# A minibinder against an HI0074 family nucleotidyltransferase substrate binding protein

The target was a bacterial nucleotidyltransferase substrate binding protein of the HI0074 family, or possibly one domain of it.

Target sequence: MQDIRWQQRFNNFTRVFQTLTEAVELAQTRELTKLEQQGLIQSFEFTHELAWNVLKDYLQYQGITDLTGSRDATRAAFKNGLIEQGEDWMKMIAARNKTSHTYNLNVATAVAEDILNRFYPAFASMATKFTELSEQQDIDP

The binder had 84 residues and began as: DETVKLDMTEDEFENGEELFEFPAKRGDNTISGFLMIREDGSTKFFAMFKTKNTKKFVQAEDVDLEEAIEIIKEESNFDNIEVV

Predicted structure:
Amino acid sequence: MQDIRWQQRFNNFTRVFQTLTEAVELAQTRELTKLEQQGLIQSFEFTHELAWNVLKDYLQYQGITDLTGSRDATRAAFKNGLIEQGEDWMKMIAARNKTSHTYNLNVATAVAEDILNRFYPAFASMATKFTELSEQQDIDP
Amino acid sequence: DETVKLDMTEDEFENGEELFEFPAKRGDNTISGFLMIREDGSTKFFAMFKTKNTKKFVQAEDVDLEEAIEIIKEESNFDNIEVV
């Protein structure tokens, strides 16, 4: 059986999401070192890259085309009920832009706090939603 | 002379994107490595190297598959790694 693109990418997302989960769990037990904070942010960035592409792939599988980037995919995903924390998802895009060009400790600390308090829960919610969608797809191909 | 095999897998997507994964495990030591090659050819690499007591994270942009593998070999706690 051919793999469905959004399911394939979602499987990749779940494995990367586990590394983010481990970084978040570490942060919940103690203060992160500077290197560990960078690791949390880098885990977030990679996880988000896969996450918004899962959203895009799923929407395209449903016939919604002309999605030209993470903002379009995010808005369409919210409109179609795939995610519920639309403002948090839009803030992820802004956070990635802030951290991708220069290192700044104040920016990194603020982004790390948003990862722990807003972005990680949003990814967890998406993971639950897409696990259900993937299971339903397998039953009713 | 105990070589740990880096069990590399590749997922190729219809739009030309690729994701490589580089898992390895021996005892409490693991590698979780990922290389994304985007539709436009740009790349992003990320890895977590876990030991019993530590987690180390590395990332790079604009590295190819060969460079990503070299980063994993350099940063690993394993004495010898072979890509399979």

The site was mostly helical. The target's Phe46, Val16 and Leu50 offered a nonpolar patch, surrounded by charged residues including Arg5, Arg9, Arg15, Glu22, Glu45 and Glu49. The binder laid a sheet of strands across this surface. All structures and binding effects were evaluated in silico, not measured.

Mutations refer to the binder, and each variant was compared with the working design, the best one up to that point.

## The central strands and the edge near Arg5

The first variant combined L35I and F45M and was predicted to be deleterious. The binder's Leu35, on strand 4, had made no steady target contact, and its Phe45, on strand 5, had only grazed the target's Phe46. No reliable pose emerged, and such sparse contacts did not explain the loss. Both residues may have supported the binder's own fold.

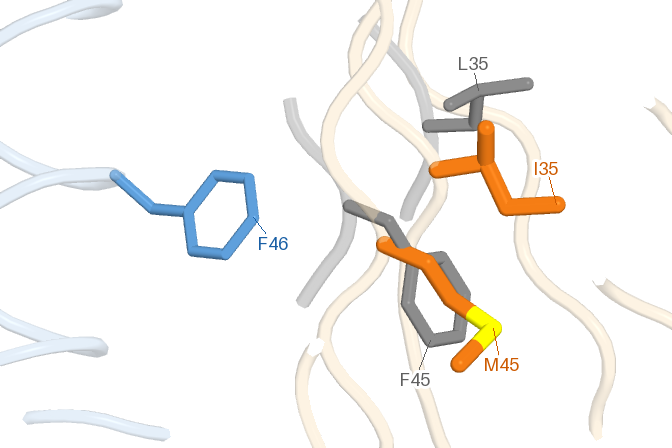
F45M and L35I are shown with target Phe46, with old side chains in gray, new ones in orange and target residues in blue. Only one of the repeated predictions is pictured each time, with dashes for its possible hydrogen bonds; the text counts only contacts that most of the models share.

E14Q with E17D was predicted to be neutral, so the starting design stayed. The binder's Glu14, in a loop, had brushed the target's Arg5, whereas Gln14 hydrogen-bonded to the target's Lys56 and Gln60. On strand 3, shortening Glu17 to aspartate replaced a salt bridge to target Arg9 with an approach to the like-charged target Glu49. These new neighbors suggested a shifted pose.

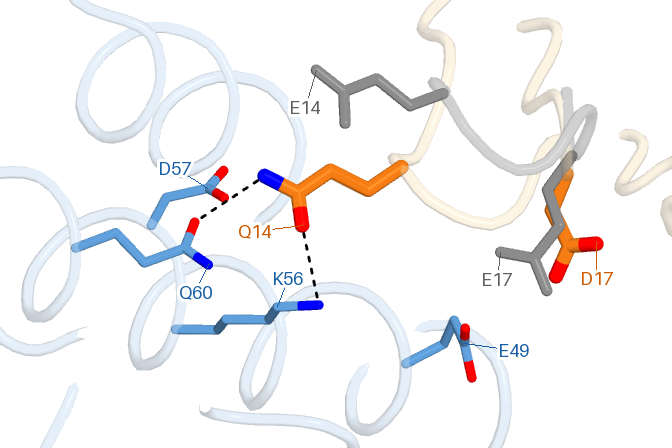
E14Q and E17D are shown with target Glu49, Lys56, Asp57 and Gln60, with the old binder laid onto the new pose.

A variant carrying E14K and M48E was expected to be a weaker binder and could not be placed with confidence. The binder's Met48, on strand 5, had rested against the target's Thr19 and Glu22. Glutamate there would bring acid next to acid, and Lys14 would bring a positive charge toward target Arg5. Either repulsion could have contributed.

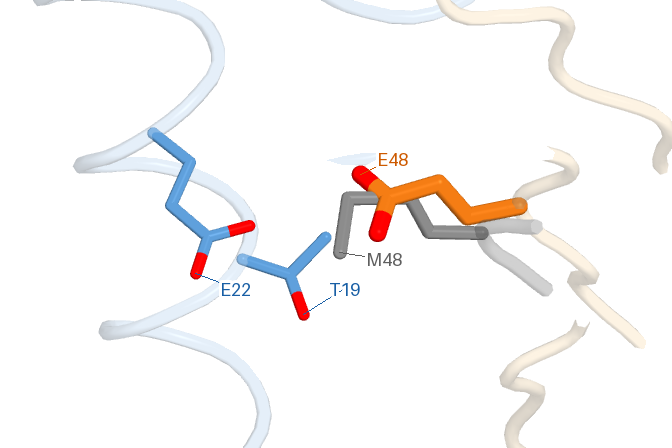
M48E is shown beside target Thr19 and Glu22.

D11E and Q59S together were expected to enhance affinity, and this variant became the working design. On strand 2, the binder's Asp11 had contacted target Gln8 and hydrogen-bonded to target Asn12, but Glu11 only skimmed them. Ser59, on strand 6, kept the glutamine's contact with target Gln42. Elsewhere, the binder's Leu19 reached target Leu50 and its Phe46 reached target Gly39. The sheet may have settled more closely, since the mutated residues' own contacts offered no explanation.

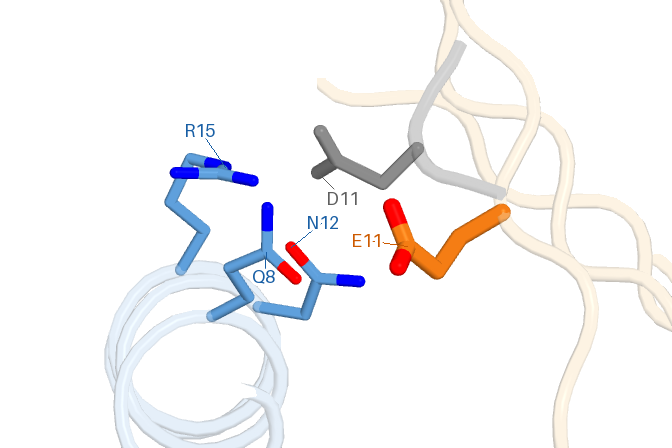
D11E is shown with target Gln8, Asn12 and Arg15.

## The surface from Glu22 to Phe46

Pairing R38L with K50Y was predicted to be strongly deleterious, and no dependable pose was found. The binder's Lys50, on strand 5, had formed a salt bridge with target Glu22, which tyrosine could not replace. Its Arg38, on strand 4, lay near the like-charged target Arg96, but had paired with target Glu49 in the starting design. Removing both positive charges probably suited these acidic spots poorly.

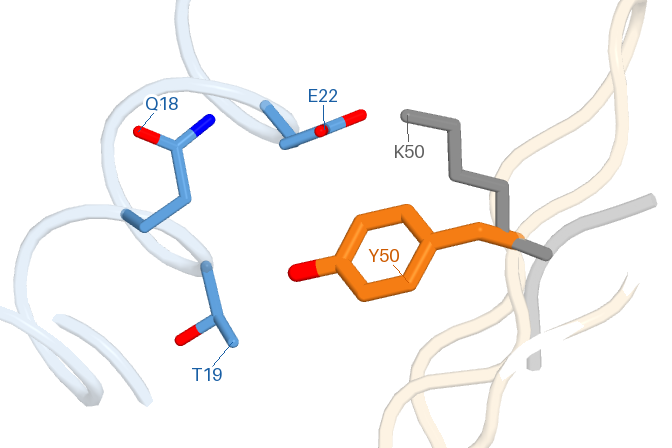
K50Y is shown with target Gln18, Thr19 and Glu22, with the variant laid onto the earlier design's pose.

The single mutation K55F was predicted to be beneficial and was carried forward. On strand 6, the binder's Lys55 had formed a salt bridge with target Glu22. Phenylalanine gave up that pairing but lay against the target's Glu22, Ala23 and Leu26. Covering this partly nonpolar stretch of helix apparently outweighed the lost charge interaction.

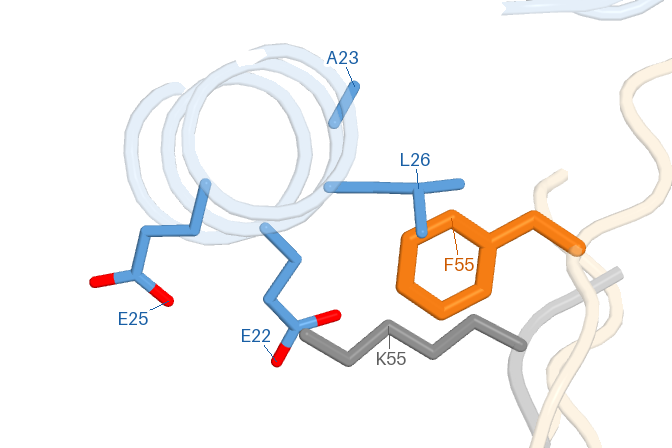
K55F is shown with target Glu22, Ala23, Glu25 and Leu26.

E11K with M36L was expected to reduce affinity. The binder's Lys11 found a salt bridge to target Asp3, where Glu11 had made only light contacts. On strand 4, Met36 had spanned the target's Phe46, Glu49 and Leu50, but the shorter, branched leucine missed Leu50. The binder's Phe34 also lost target Thr19. Poorer central packing may have cost more than the new salt bridge supplied.

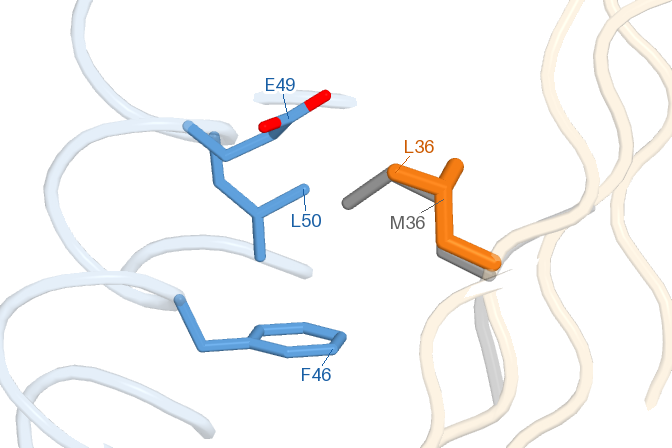
M36L is shown with target Phe46, Glu49 and Leu50.

With L19Q and F34L, the design was expected to be a much weaker binder, and its placement became uncertain. The binder's Leu19, on strand 3, had contacted target Asn12 and Phe46. Its Phe34, on strand 4, had covered the target's Arg15, Val16, Thr19 and Phe46. Making one polar and the other smaller probably left the nonpolar patch poorly covered.

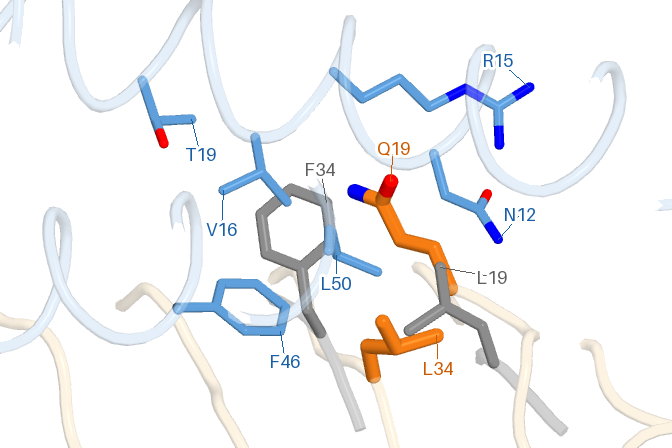
F34L and L19Q are shown with target Asn12, Arg15, Val16, Thr19, Phe46 and Leu50.

Three mutations on strand 4, S32T, F34L and M36K, were predicted to be highly deleterious together, again without a reliable pose. The binder's Ser32 had scarcely reached target Thr19, so the other two were likelier causes. Leu34 removed the broad ring, while Lys36 introduced a charge where methionine had met target Phe46 and Leu50. The nearby target Glu49 apparently offered too little compensation.

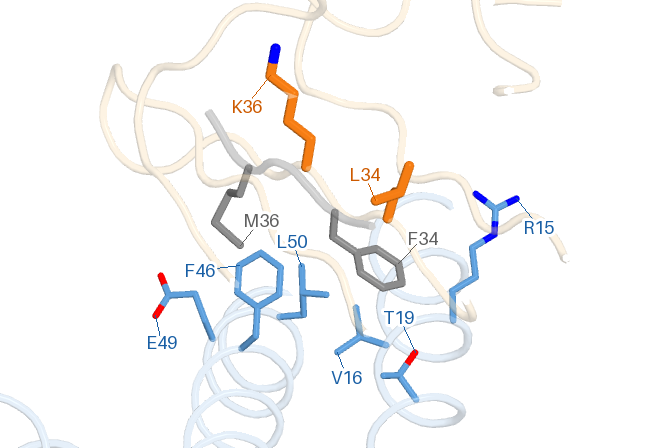
F34L and M36K are shown with target Arg15, Val16, Thr19, Phe46, Glu49 and Leu50.

K50N plus F55H was expected to reduce affinity sharply. The binder's Asn50 hydrogen-bonded to target Glu22, which Lys50 by then only grazed. His55, however, kept target Leu26 while losing the phenylalanine's contacts with Glu22 and Ala23. A smaller, more polar ring was plausibly a poor cover for this patch, though the lost charge at binder position 50 may also have mattered.

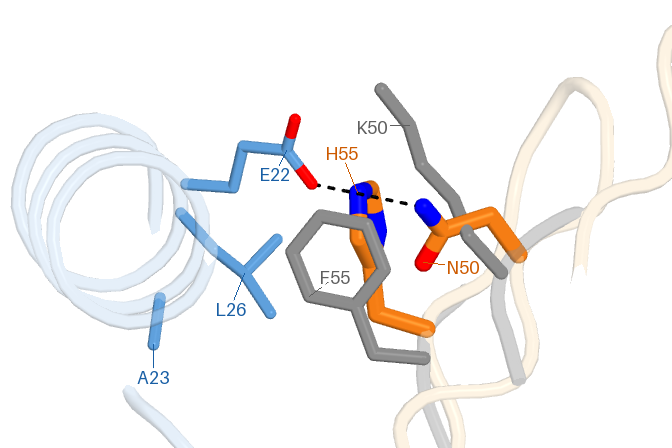
F55H and K50N are shown with target Glu22, Ala23 and Leu26.

## Around Arg5, Asn12 and Glu45

The combination of E14D and K44R was predicted to be strongly beneficial and became the working design. The binder's Asp14 packed against target Arg5 and formed a salt bridge that the longer glutamate had not made, and the neighboring Asn15 also reached Arg5. On strand 5, Arg44 kept the lysine's contact with target Phe46 and added a hydrogen bond to target Gln42 and a salt bridge to target Glu45. Arginine's branched tip can serve several partners, which may have offset its proximity to target Arg96. Neither mutation was tested alone.

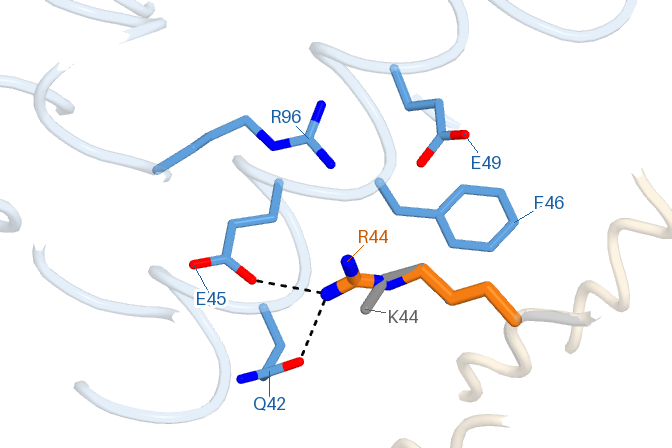
K44R is shown with target Gln42, Glu45, Phe46, Glu49 and Arg96.

Adding F13Y and V58A was expected to give a stronger binder, and both were retained. On strand 2, the binder's Tyr13 preserved the ring's contacts with the target's Arg5, Gln8 and Arg9 and gained a hydrogen bond to target Asn12. Position 58, on strand 6, had no steady target contact as valine or alanine. The new hydroxyl was the more evident explanation, although an indirect effect of Ala58 remained possible.

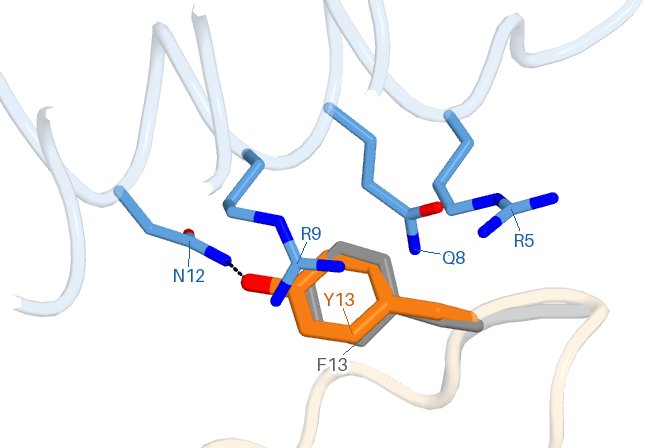
F13Y is shown with target Arg5, Gln8, Arg9 and Asn12.

For R44Y with M48S, the predicted effect was deleterious. The binder's Tyr44 lay against target Phe46 and Glu49 but lacked arginine's bonds to Gln42 and Glu45. Ser48 kept target Thr19 and lost Glu22, and the binder's Leu19 slipped off target Phe46. The added ring apparently could not make up for the lost polar bonds and reduced packing.

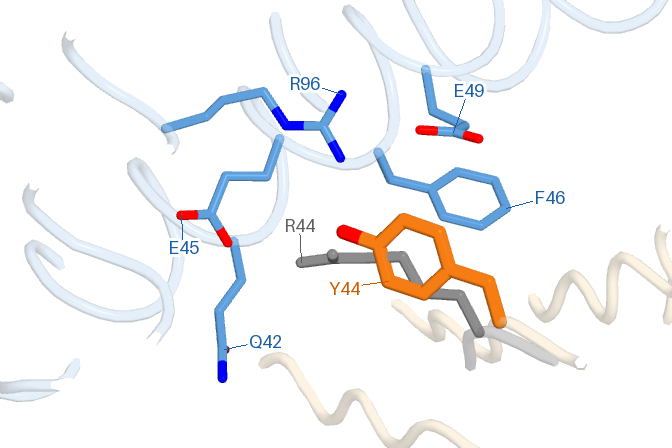
R44Y is shown with target Gln42, Glu45, Phe46, Glu49 and Arg96.

L19F, T30K and D62N were jointly expected to enhance affinity and entered the working design. The binder's Phe19 kept target Asn12 and Phe46 and extended to Leu50. On strand 4, Lys30 formed a salt bridge with target Glu22, where threonine had made no steady contact. Loop position 62 had no steady target contact before or after. The binder's Ser32 and Phe34 also gained contact with target Thr19. Fuller packing and the new charge pair could both have helped.

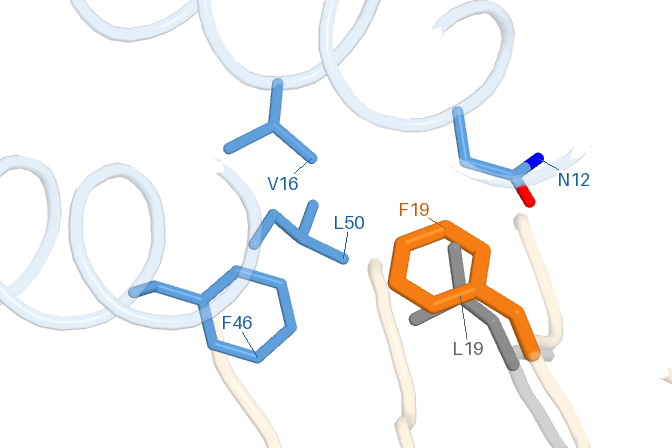
L19F is shown with target Asn12, Val16, Phe46 and Leu50.

## The binder's aromatic contacts

E12N with F57H was predicted to be neutral and was not carried forward. The binder's residue 12, on strand 2, retained its backbone hydrogen bond to target Gln8, a bond that needs no particular side chain. On strand 6, His57 met the target's Gln38, Gly39 and Gln42 just as phenylalanine had. These glutamine-rich surroundings seemed to accept a polar ring.

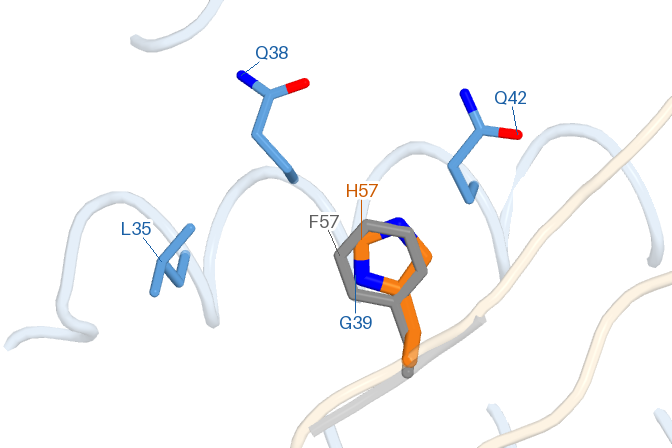
F57H is shown with target Leu35, Gln38, Gly39 and Gln42.

On its own, Y13Q was expected to yield a weaker binder. The binder's Gln13 still contacted target Arg5 but lost Gln8, Arg9 and the hydrogen bond to Asn12. Its Glu11 picked up a bond to Asn12, while its Glu12 lost the backbone bond to Gln8. Polarity alone seemed insufficient here, probably because a flat ring fitted better against the target's long side chains.

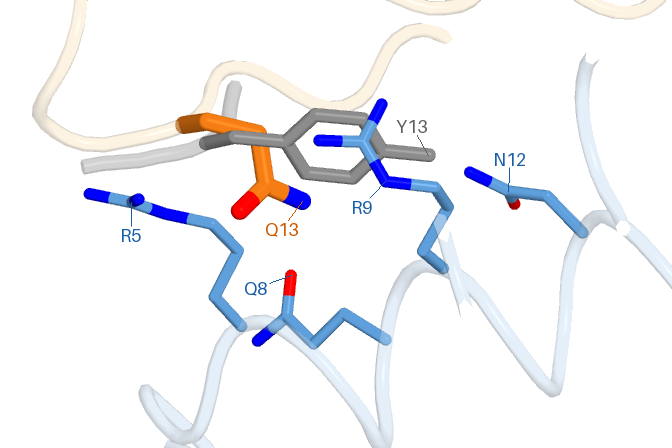
Y13Q is shown with target Arg5, Gln8, Arg9 and Asn12.

The triple mutation R44E, F55N and F57N was expected to reduce affinity greatly. The binder's Glu44 stayed on target Phe46 but lost the bonds to Gln42 and Glu45 and sat near the like-charged Glu49. Asn55 made only glancing contacts where phenylalanine had covered the target's Ala23, Leu26, Glu36 and Gly39. Asn57 hydrogen-bonded to the backbone of target Leu35 and kept Gly39, but lost Gln38 and Gln42. Charge reversal and the removal of both rings could each have contributed.

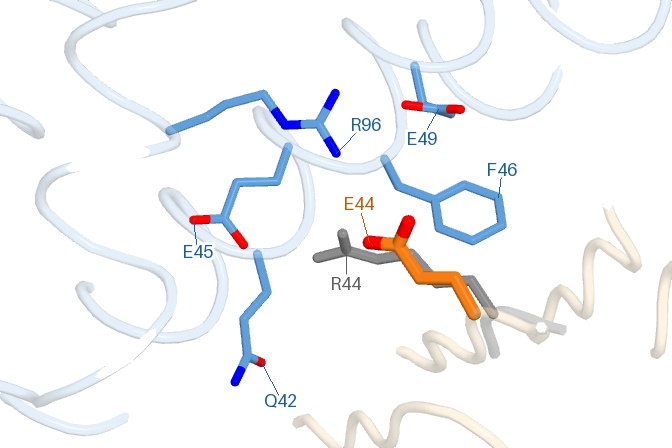
R44E is shown with target Gln42, Glu45, Phe46, Glu49 and Arg96.

F34Y was predicted to leave affinity about unchanged, and the working design kept phenylalanine. The binder's Tyr34 still covered the target's Val16, Thr19 and Phe46. It traded packing against target Arg15 for hydrogen bonds to that residue's backbone and to Thr19. Those bonds may only have repaid the cost of taking the hydroxyl out of water.

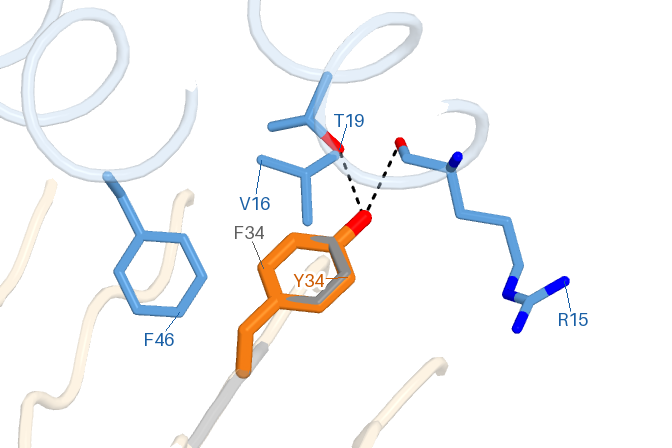
F34Y is shown with target Arg15, Val16, Thr19 and Phe46.

## The whole interface

The best design overall carried D11E, F13Y, E14D, L19F, T30K, K44R, K55F, V58A, Q59S and D62N. It was expected to be a much stronger binder than the starting design, and its interface was modelled with confidence.

Final sequence: DETVKLDMTEEEYDNGEEFFEFPAKRGDNKISGFLMIREDGSTRFFAMFKTKNTFKFASAENVDLEEAIEIIKEESNFDNIEVV

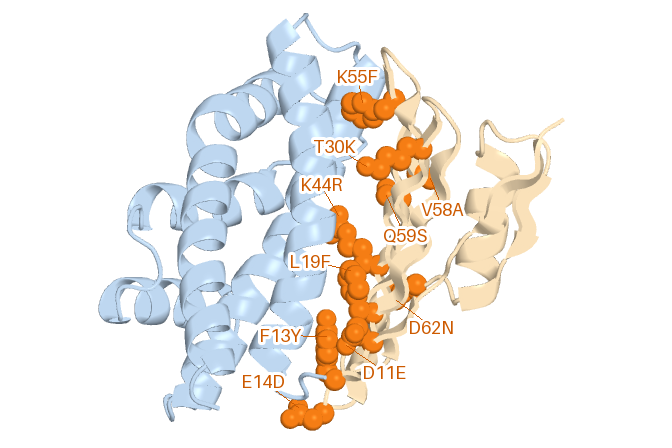
The final complex is shown with the target in pale blue, the binder in pale orange and the side chains that differ from the start as orange spheres.

The predictions favored large nonpolar side chains over the target's Val16, Phe46 and Leu50, supplied by the binder's Phe19, Met36 and either phenylalanine or tyrosine at 34. The binder's Phe46 also lay in this center but was never varied. Single mutations supported Phe55 over lysine against target Ala23 and Leu26, and Tyr13 over glutamine against target Arg5, Gln8 and Arg9. Binder position 57 accepted either phenylalanine or histidine.

Around that center, the predictions favored complementary charges, though the evidence came from combined mutations: binder Asp14 for target Arg5, Arg44 for target Glu45 and Gln42, and Lys30 for target Glu22. They disfavored variants that shrank or polarized binder positions 19, 34, 36, 48 and 55, placed acids near the target's glutamates, or removed the positive charge at 38, 44 or 50. Extra hydrogen bonds were no guarantee of a predicted gain, particularly when packing was lost to make them.